Side-chain changes in an antibody against an AraC-like DNA-binding protein

The target is an AraC-like DNA-binding protein from Roseimicrobium, possibly a single domain of it: MSNRHPSQIPPAQRVAELIESSLENPPSLRALAQEVNMTPFQLSRLFRRYHGETIPGYIRRLRMARAASMLIKSNMMIGQISHAVGYQSLGAFVRGFTREIGKTPSVYRRETRANREKSGVLGLVAAWMHELCFPVMDVMKLCC

The starting antibody Fv, numbered sequentially along each chain, is: VH: EVQLVESGGGLVQPGGSLRLSCAASGFNFLIYIMHWVRQAPGKGLEWVAAINAFNGNTYYADSVKGRFTISADTSKNTAYLQMNSLRAEDTAVYYCSRYSSSTGLAVWGQGTLVTVSS VL: DIQMTQSPSSLSASVGDRVTITCRASQDIEGYFAWYQQKPGKAPKLLIYSATNLQSGVPSRFSGSRSGTDFTLTISSLQPEDFATYYCQQLDDGRLTFGQGTKVEIK

In silico complex, binder last:
Amino acid sequence: MSNRHPSQIPPAQRVAELIESSLENPPSLRALAQEVNMTPFQLSRLFRRYHGETIPGYIRRLRMARAASMLIKSNMMIGQISHAVGYQSLGAFVRGFTREIGKTPSVYRRETRANREKSGVLGLVAAWMHELCFPVMDVMKLCC
Amino acid sequence: EVQLVESGGGLVQPGGSLRLSCAASGFNFLIYIMHWVRQAPGKGLEWVAAINAFNGNTYYADSVKGRFTISADTSKNTAYLQMNSLRAEDTAVYYCSRYSSSTGLAVWGQGTLVTVSS
Amino acid sequence: DIQMTQSPSSLSASVGDRVTITCRASQDIEGYFAWYQQKPGKAPKLLIYSATNLQSGVPSRFSGSRSGTDFTLTISSLQPEDFATYYCQQLDDGRLTFGQGTKVEIK
């Protein structure tokens, strides 16, 4: 459990944490501002000062980061990922992801996995030598 | 696994130039803010520069502004620090680090030594 | 610009001692504040983020607190591995500032 006391957390960090905890449906600017006892205008100025980006920009960045992670670490369909990060429309998600990341979600997944396979080839050979008798993974069942 | 590896350090004469690299693996650094922090021999930590590759914003310490340029190559998952007009006081170990608003500077490279000497 | 005044610059202590290190900000910090440990020849290690949150894997004898513009790192019972240099750090307007450092030495 965190040793954190909310009253001691700087306001900009508090707001970032609230956004992170509900990224698929974050609190409104008004609700965030109330949480830190500020006006929406004060909070917007503060957040830009400390994060270097607007609150909407921060939300977009975090959603894209989470989507990128889910694309690599899971086999979820692109539509499932878009919903999980808070998009109502798959089309809006795909356009936004492509604009910000530079590749479509499907291309990003395919190319990033291909690159990981290349960089992992020597590791797989070593693993085959050491885990020959434990068929937990498809790569390992040819060992031993 | 998440790793940062600095390279490009070495010996250079005053007024010279050097380019440092920070290669990231295990994460897409486009999504994080990357920082350079240096430490002169026997001295404390000094922040140098930052880049948010997602929105293109860059930030510099006053001591290096106009001489150093931070950049990123997203296709190589690598950040760079171009150092021009080097001075003896730029002699330091240069670290790169990944910044996250939820953890601060939790991931650091091993550092690369830059020596500026006649 | 926010200036960070870290004190003391060094201290000597024995294993088991309670150690307190303070950073004073020149104005309110409304963004980010952190504490780092550094041992010779190694990169810094994050201990505390957001002024009070213990980083994963850091022993519970470390704690951070804030009172106004004063930020405090406390080691409740100093261990042999805690002899190191400690730095505070803040973020303002996209720029980081480190304190001057506190070297904790064995008495």
């Amino acid at each position: 459990m965190s040793n954190r006391h909310p009253s001691q957390i700087p306001p900009a960090q508090r707001v970032a944490e609230l956004i992170e905890s509900s990224l698929e449906n974050p609190p409104s600017l008004r609700a965030l501002a109330q949480e830190v006892n500020m006006t929406p205008f004060q909070l917007s100025r503060l957040f830009r000062r400390y994060h270097g980006e607007t609150i909407p920009g921060y939300i977009r960045r975090l959603r894209m980061a989470r989507a990128a992670s889910m694309l690599i670490k899971s086999n979820m369909m692109i539509g499932q990922i878009s919903h999980a990060v808070g998009y109502q429309s798959l089309g809006a998600f795909v356009r936004g992801f492509t604009r910000e990341i530079g590749k479509t979600p499907s291309v990003y997944r395919r190319e990033t996995r291909a690159n990981r396979e290349k960089s992992g080839v020597l590791g797989l050979v070593a693993a085959w030598m050491h885990e020959l008798c434990f068929p937990v993974m498809d790569v390992m069942k040819l060992c031993c | 696994e998440v790793q940062l590896v600095e390279s490009g350090g070495g010996l250079v004469q005053p007024g010279g130039s050097l380019r440092l690299s920070c290669a990231a693996s295990g994460f897409n650094f486009l999504i994080y803010i990357m920082h350079w922090v240096r430490q002169a021999p026997g001295k404390g930590l000094e922040w140098v520069a930052a880049i948010n590759a997602f929105n293109g914003n860059t930030y510099y310490a006053d001591s290096v502004k106009g001489r150093f340029t931070i950049s990123a190559d997203t296709s190589k998952n690598t950040a760079y620090l171009q150092m021009n007009s080097l001075r003896a006081e730029d002699t330091a170990v240069y670290y790169c680090s990944r910044y996250s608003s939820s953890t601060g500077l939790a991931v650091w490279g091993q550092g690369t030594l830059v020596t500026v000497s006649s | 610009d926010i200036q960070m005044t870290q004190s003391p610059s060094s201290l000597s202590a024995s294993v088991g001692d309670r150690v307190t290190i303070t950073c004073r900000a020149s104005q309110d910090i409304e963004g980010y504040f952190a504490w780092y440990q550094q041992k010779p020849g190694k990169a810094p290690k994050l201990l505390i983020y957001s002024a009070t949150n213990l980083q994963s894997g850091v022993p519970s004898r470390f704690s951070g607190s804030r009172s106004g513009t004063d930020f405090t790192l406390t080691i409740s019972s100093l261990q042999p591995e805690d002899f190191a240099t400690y730095y505070c750090q803040q973020l303002d307007d996209g720029r980081l500032t480190f304190g001057q450092g506190t070297k904790v030495e064995i008495k």

All structures and binding outcomes here are predictions from a computational model, not measurements.

The variant bearing light Asp92→Leu is predicted to fall far short of the parent sequence, meaning the best design so far. Asp92, in CDR-L3, forms a salt bridge with target Arg49 and rests against target Tyr50. Leucine is similar in size but cannot pair with a positive charge. The model finds no reliable placement for this variant, and the missing charge is a likely cause.

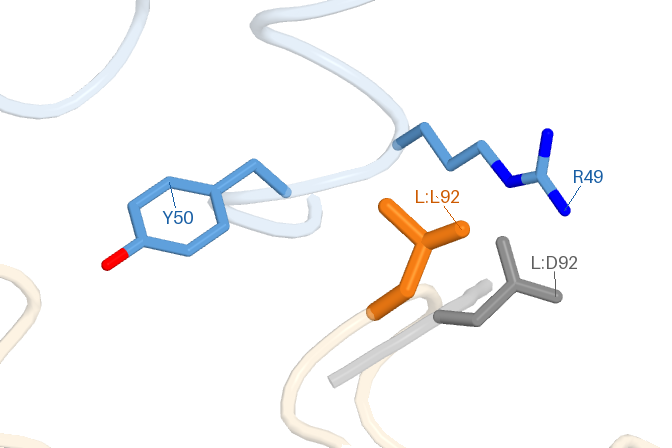
Light Asp92→Leu beside target Arg49 and Tyr50, with the old side chain gray, the new one orange and target residues blue. Here and below, any dashes link polar atoms that lie close in one sampled model; the text goes by what most predictions agree on, which may be fewer bonds.

Heavy Phe54→Glu with light Ser50→Thr and Asn53→Tyr presumably makes the binder far inferior to the parent sequence. Heavy Phe54, in CDR-H2, lies against target Arg61 and Glu100, so a glutamate would trade a broad ring for a charge near another acid. In CDR-L2, Ser50 hydrogen bonds to target Gln13, while Asn53 only grazes the target. No dependable complex emerges, and the three changes cannot be separated.

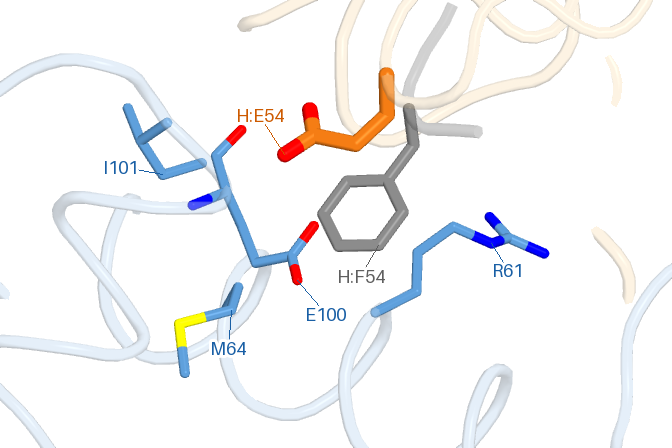
Heavy Phe54→Glu near target Arg61, Met64, Glu100 and Ile101, with the variant laid onto the earlier design's pose.

With heavy Tyr59→Phe, the binder is expected to hold the target more loosely. This CDR-H2 change removes only a hydroxyl, from a residue that just brushes target Gly52, yet the binding arrangement becomes uncertain. Such a faint contact does not explain the loss.

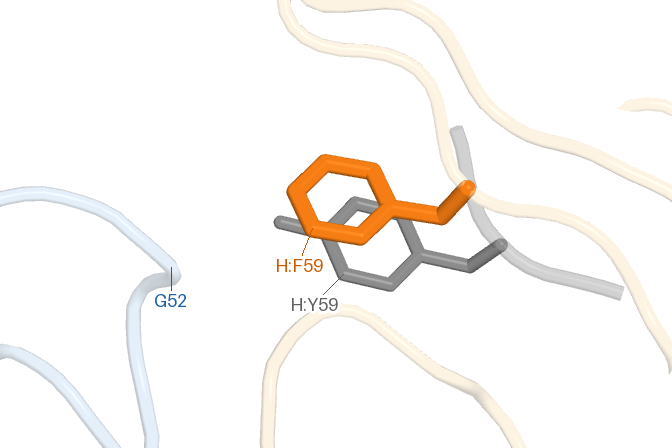
Heavy Tyr59→Phe beside target Gly52.

In the model, heavy Ile31→Ser with light Ser50→Ala and Asn53→Ser appears to be neutral. At heavy 31, in CDR-H1, serine keeps the backbone hydrogen bond to target Arg61 but gives up packing against target Ala65. Light Ala50 cannot make the side-chain bond to target Gln13, and light 53 stays peripheral. The binder shifts, losing some contacts and gaining others, including heavy Phe54 against target Met64. These may offset each other, and the parent sequence stays.

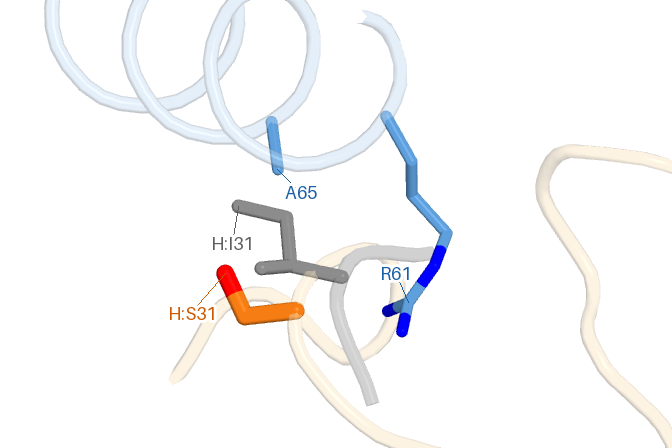
Heavy Ile31→Ser near target Arg61 and Ala65, with the old binder laid onto the new pose.

The variant bearing heavy Phe54→Ile with light Ser50→Thr and Thr52→Ile is predicted to underperform the parent sequence by a wide margin. Isoleucine keeps heavy 54 hydrophobic but lacks the flat face that covers target Arg61. The light changes add bulk beside target Gln13 and Gln8. No trustworthy structure results, and since both poor variants at heavy 54 also contain light Thr50, either position could be responsible.

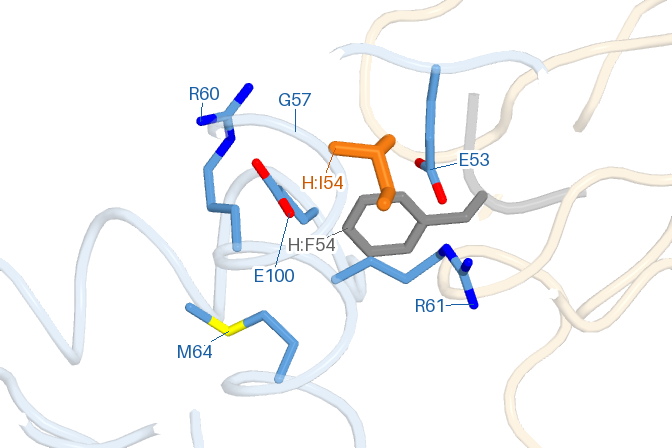
Heavy Phe54→Ile among target Glu53, Gly57, Arg60, Arg61, Met64 and Glu100.

Heavy Ser101→Ala with light Ile29→His and Tyr32→Pro presumably makes the binder far superior to the parent sequence. In CDR-H3, Ala101 keeps the backbone bond to target Gln13 and exchanges a hydrogen bond to target Tyr58 for packing against that ring and target His51. In CDR-L1, Pro32 gives up a hydrogen bond to target His51 but still lies against it and Gln13, and adds target Tyr50. Light His29, like the isoleucine, makes little contact.

Nearby, light Ser50 and Asn53 gain hydrogen bonds to target Glu17. Compact nonpolar side chains may let the loops settle against the target's rings, though no single change can take the credit. All three are carried forward.

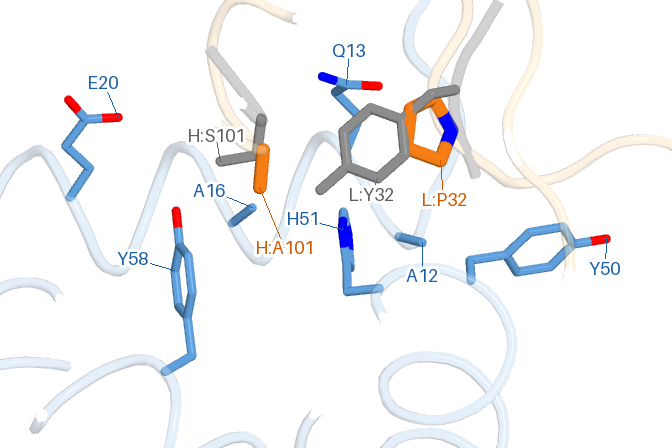
Heavy Ser101→Ala and light Tyr32→Pro near target Gln13, Tyr50, His51 and Tyr58.

With heavy Ile31→Met and light Glu30→Ile and Pro32→His, the binder is expected to bind more weakly. Heavy Met31 preserves the contacts with target Arg61 and Ala65. Light Glu30 had packed against target Pro11, Leu46 and Tyr50, with backbone bonds to target Ala12 and Tyr50, whereas isoleucine only skims Leu46 and Tyr50. Light His32 retains just the Tyr50 contact. The binder moves, gaining contacts at target His51 but losing bonds to target Gln13, Glu17 and Glu20, which suggests that a disturbed CDR-L1 unsettles other loops.

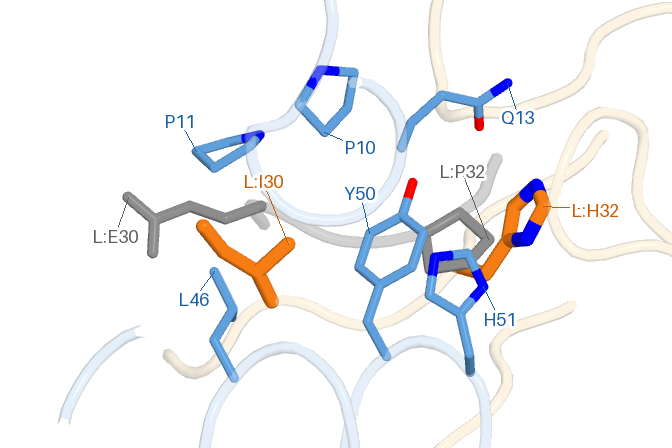
Light Glu30→Ile and Pro32→His near target Pro11, Gln13, Leu46, Tyr50 and His51.

Light Thr52→Ser appears to leave computed binding unchanged. Removing a methyl group in CDR-L2 reduces the packing against target Gln8 to a glancing touch, while light Arg66, in the framework, regains a backbone bond to that residue. The packing seems dispensable, but the parent sequence keeps threonine.

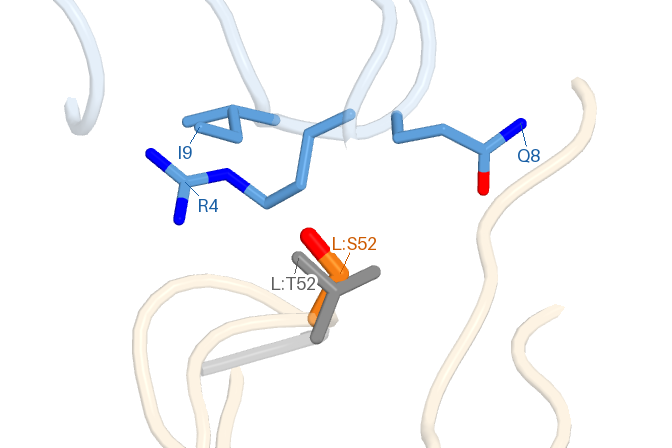
Light Thr52→Ser beside target Arg4, Gln8 and Ile9.

The variant bearing light Thr52→Tyr is predicted to underperform the parent sequence. Tyrosine does more locally, bonding to the backbone of target Gln8 and packing against both Gln8 and Ile9. However, light Glu30 loses its backbone bond to target Ala12, and light Arg66 comes away from target Pro10. The large ring probably makes its own contacts at its neighbours' expense.

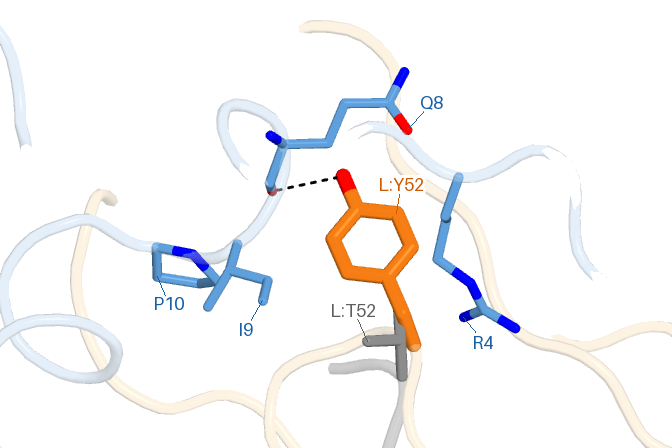
Light Thr52→Tyr beside target Arg4, Gln8, Ile9 and Pro10.

Light Glu30→Thr presumably leaves the binder on par with the parent sequence. Threonine keeps both backbone bonds and the contact with target Pro11, but no longer packs against target Leu46 or Tyr50. The negative charge thus seems unnecessary, and shedding it may compensate for the shorter reach. The change is not kept.

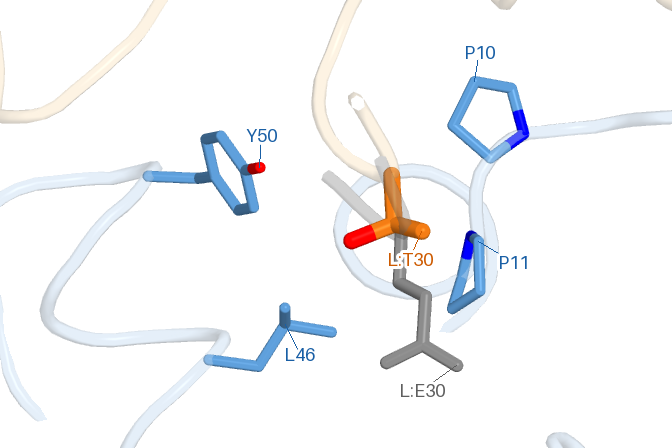
Light Glu30→Thr near target Pro10, Pro11, Leu46 and Tyr50.

With heavy Asn55→Ile and light Gly31→Trp and Thr52→Glu, the binder is expected to bind far more loosely. Heavy Asn55 only grazes the target, and light Thr52 rests on target Gln8. Light Gly31 sits close to target Pro10, Ala12, Gln13 and Tyr50, where tryptophan may find no room. Crowding is only a guess, since three residues change and the model settles on no clear complex.

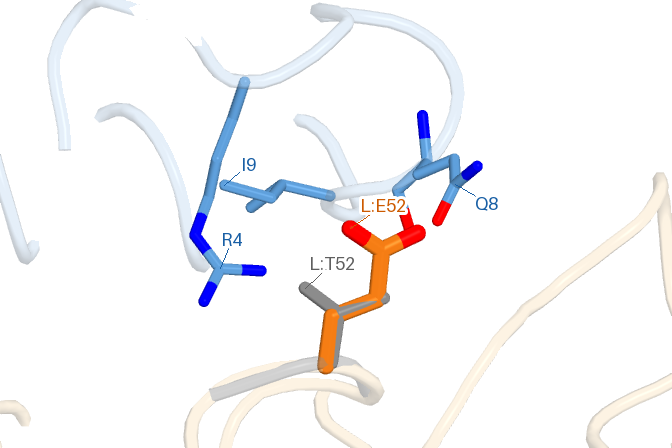
Light Thr52→Glu near target Arg4, Gln8 and Ile9, with the variant laid onto the earlier design's pose.

Heavy Phe54→Gln with light His29→Tyr and Pro32→Tyr appears to compromise modelled binding severely. Heavy Phe54 now lies across target Arg60, Arg61, Met64 and Glu100, a surface that a slimmer, polar glutamine would probably cover poorly. The variant also restores the bulky starting residue at light 32 and enlarges the peripheral light 29. Without a credible pose, their separate effects remain unknown.

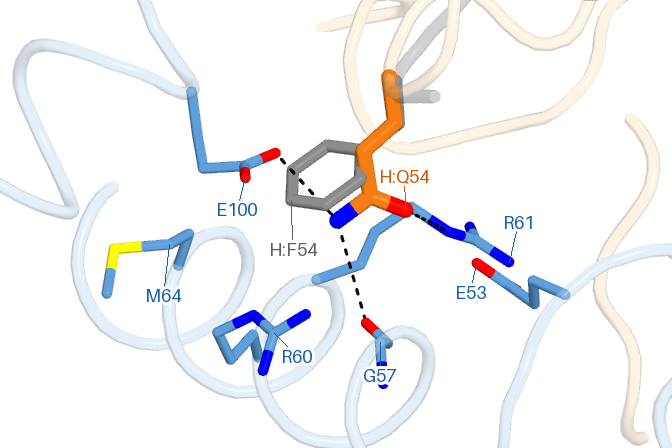
Heavy Phe54→Gln among target Glu53, Gly57, Arg60, Arg61, Met64 and Glu100.

The variant bearing light Glu30→Met is predicted to outperform the parent sequence. Methionine makes the same contacts as glutamate, with backbone bonds to target Ala12 and Tyr50 and packing against target Pro11, Leu46 and Tyr50. The gain plausibly comes from covering this nonpolar patch without burying a charge. Threonine and isoleucine are also uncharged, but they are shorter and branched, and neither showed the full packing. Methionine is carried forward.

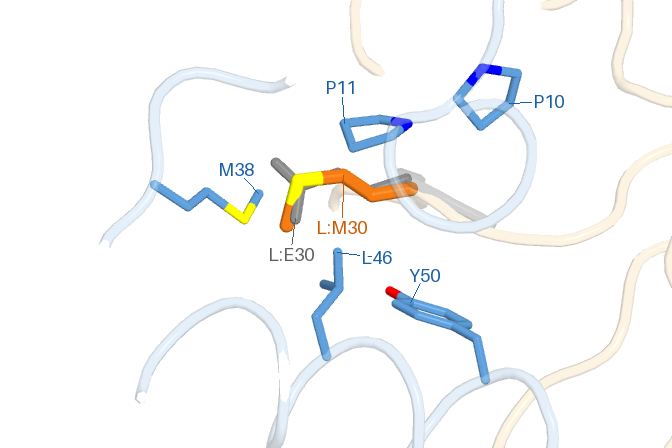
Light Glu30→Met near target Pro10, Pro11, Met38, Leu46 and Tyr50.

Light Gly31→Val, Pro32→Lys and Asp93→Arg together presumably make the binder far inferior to the parent sequence. Valine adds bulk where glycine approaches the target, and lysine brings a long, charged chain to proline's place against target Gln13, Tyr50 and His51. Light Asp93 bonds backbone to backbone with target Arg49, so arginine there could bring like charges together. Any of these might contribute, and no convincing complex is predicted.

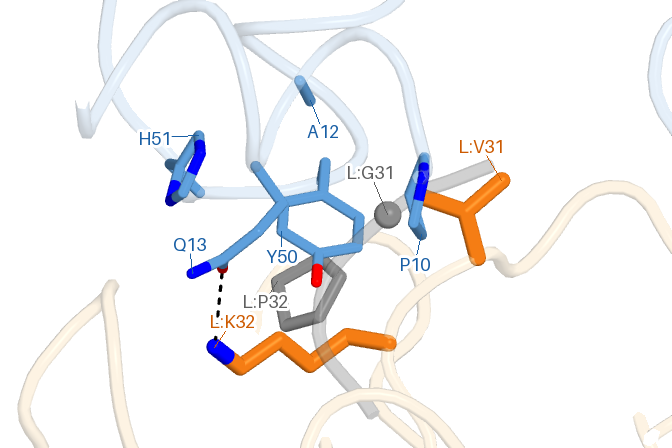
Light Pro32→Lys and Gly31→Val near target Pro10, Ala12, Gln13, Tyr50 and His51.

With heavy Ser102→Leu, the binder is expected to hold the target about as well as the parent sequence does. This CDR-H3 serine hydrogen bonds to target Glu20, whereas leucine lies along the helix against target Ala16, Glu17 and Glu20. Packing seems to stand in for the polar bond, and serine stays.

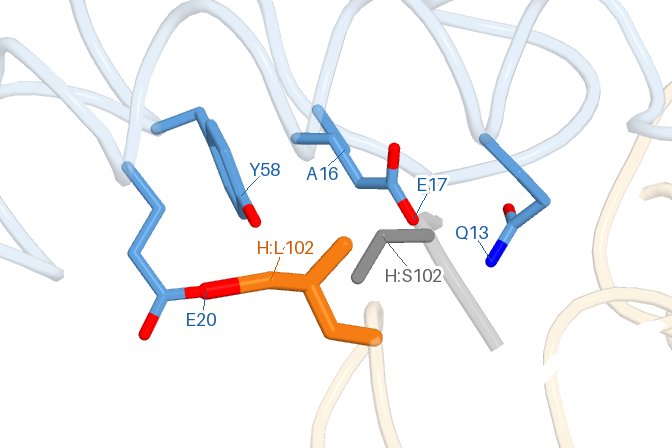
Heavy Ser102→Leu near target Gln13, Ala16, Glu17, Glu20 and Tyr58.

Heavy Ile31→Gln, Asn55→Tyr and Ala101→Thr together appear to boost predicted binding. Heavy Gln31 keeps the backbone bond to target Arg61 and the contact with target Ala65, but no longer packs on target Met64. Where asparagine hardly made contact, heavy Tyr55 lies against target Gly57 and Arg61 and hydrogen bonds to target Arg60 and the Gly57 backbone. Heavy Thr101 retains alanine's contacts and adds a hydrogen bond to target Arg61. Side chains that combine packing with a hydroxyl seem to suit this region, although none is tested alone. All three changes are kept.

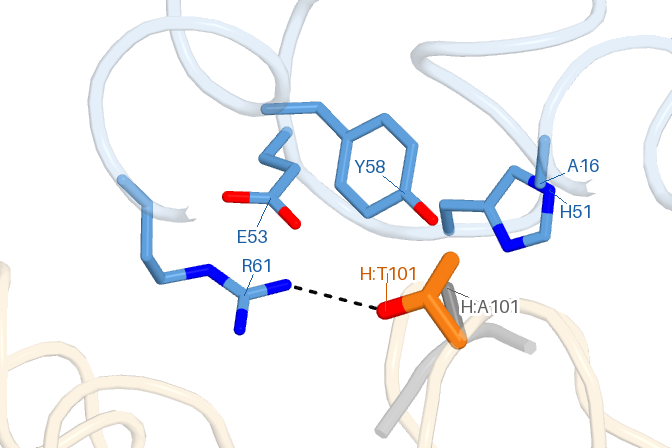
Heavy Ala101→Thr near target Ala16, His51, Glu53, Tyr58 and Arg61.

This variant is the best overall, with a confidently modelled interface and predicted binding far better than at the start. It carries heavy Gln31, Tyr55 and Thr101 and light His29, Met30 and Pro32: VH: EVQLVESGGGLVQPGGSLRLSCAASGFNFLQYIMHWVRQAPGKGLEWVAAINAFYGNTYYADSVKGRFTISADTSKNTAYLQMNSLRAEDTAVYYCSRYSTSTGLAVWGQGTLVTVSS VL: DIQMTQSPSSLSASVGDRVTITCRASQDHMGPFAWYQQKPGKAPKLLIYSATNLQSGVPSRFSGSRSGTDFTLTISSLQPEDFATYYCQQLDDGRLTFGQGTKVEIK

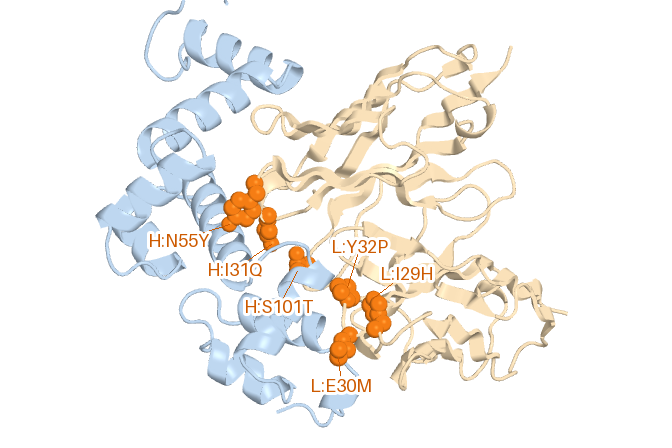
The final complex, with the target pale blue, the binder pale orange and side chains that differ from the start as orange spheres.

On the light chain, the predictions favor a long, uncharged side chain at 30 against target Pro11, Leu46 and Tyr50, and aspartate at 92 to pair with target Arg49. Single changes support both. They also favor a small residue at light 52 beside target Gln8 and, from combined changes only, glycine at light 31 and proline at light 32 near target Gln13 and His51.

On the heavy chain, they favor aromatic rings at 54 and 55 around target Arg61, and a compact alanine or threonine at 101 against target His51 and Tyr58, again on evidence from combined changes. Heavy Tyr59 is worth keeping, and in the final model it hydrogen bonds to the backbone of target Gly52. Heavy 31 and 102 appear more tolerant.

The predictions disfavor losing the charge at light 92, removing the hydroxyl at heavy 59 or placing tyrosine at light 52, and they suggest caution about replacing heavy Phe54 or enlarging light 31 and 32. New contacts seem to help most when they leave the surrounding backbone bonds intact.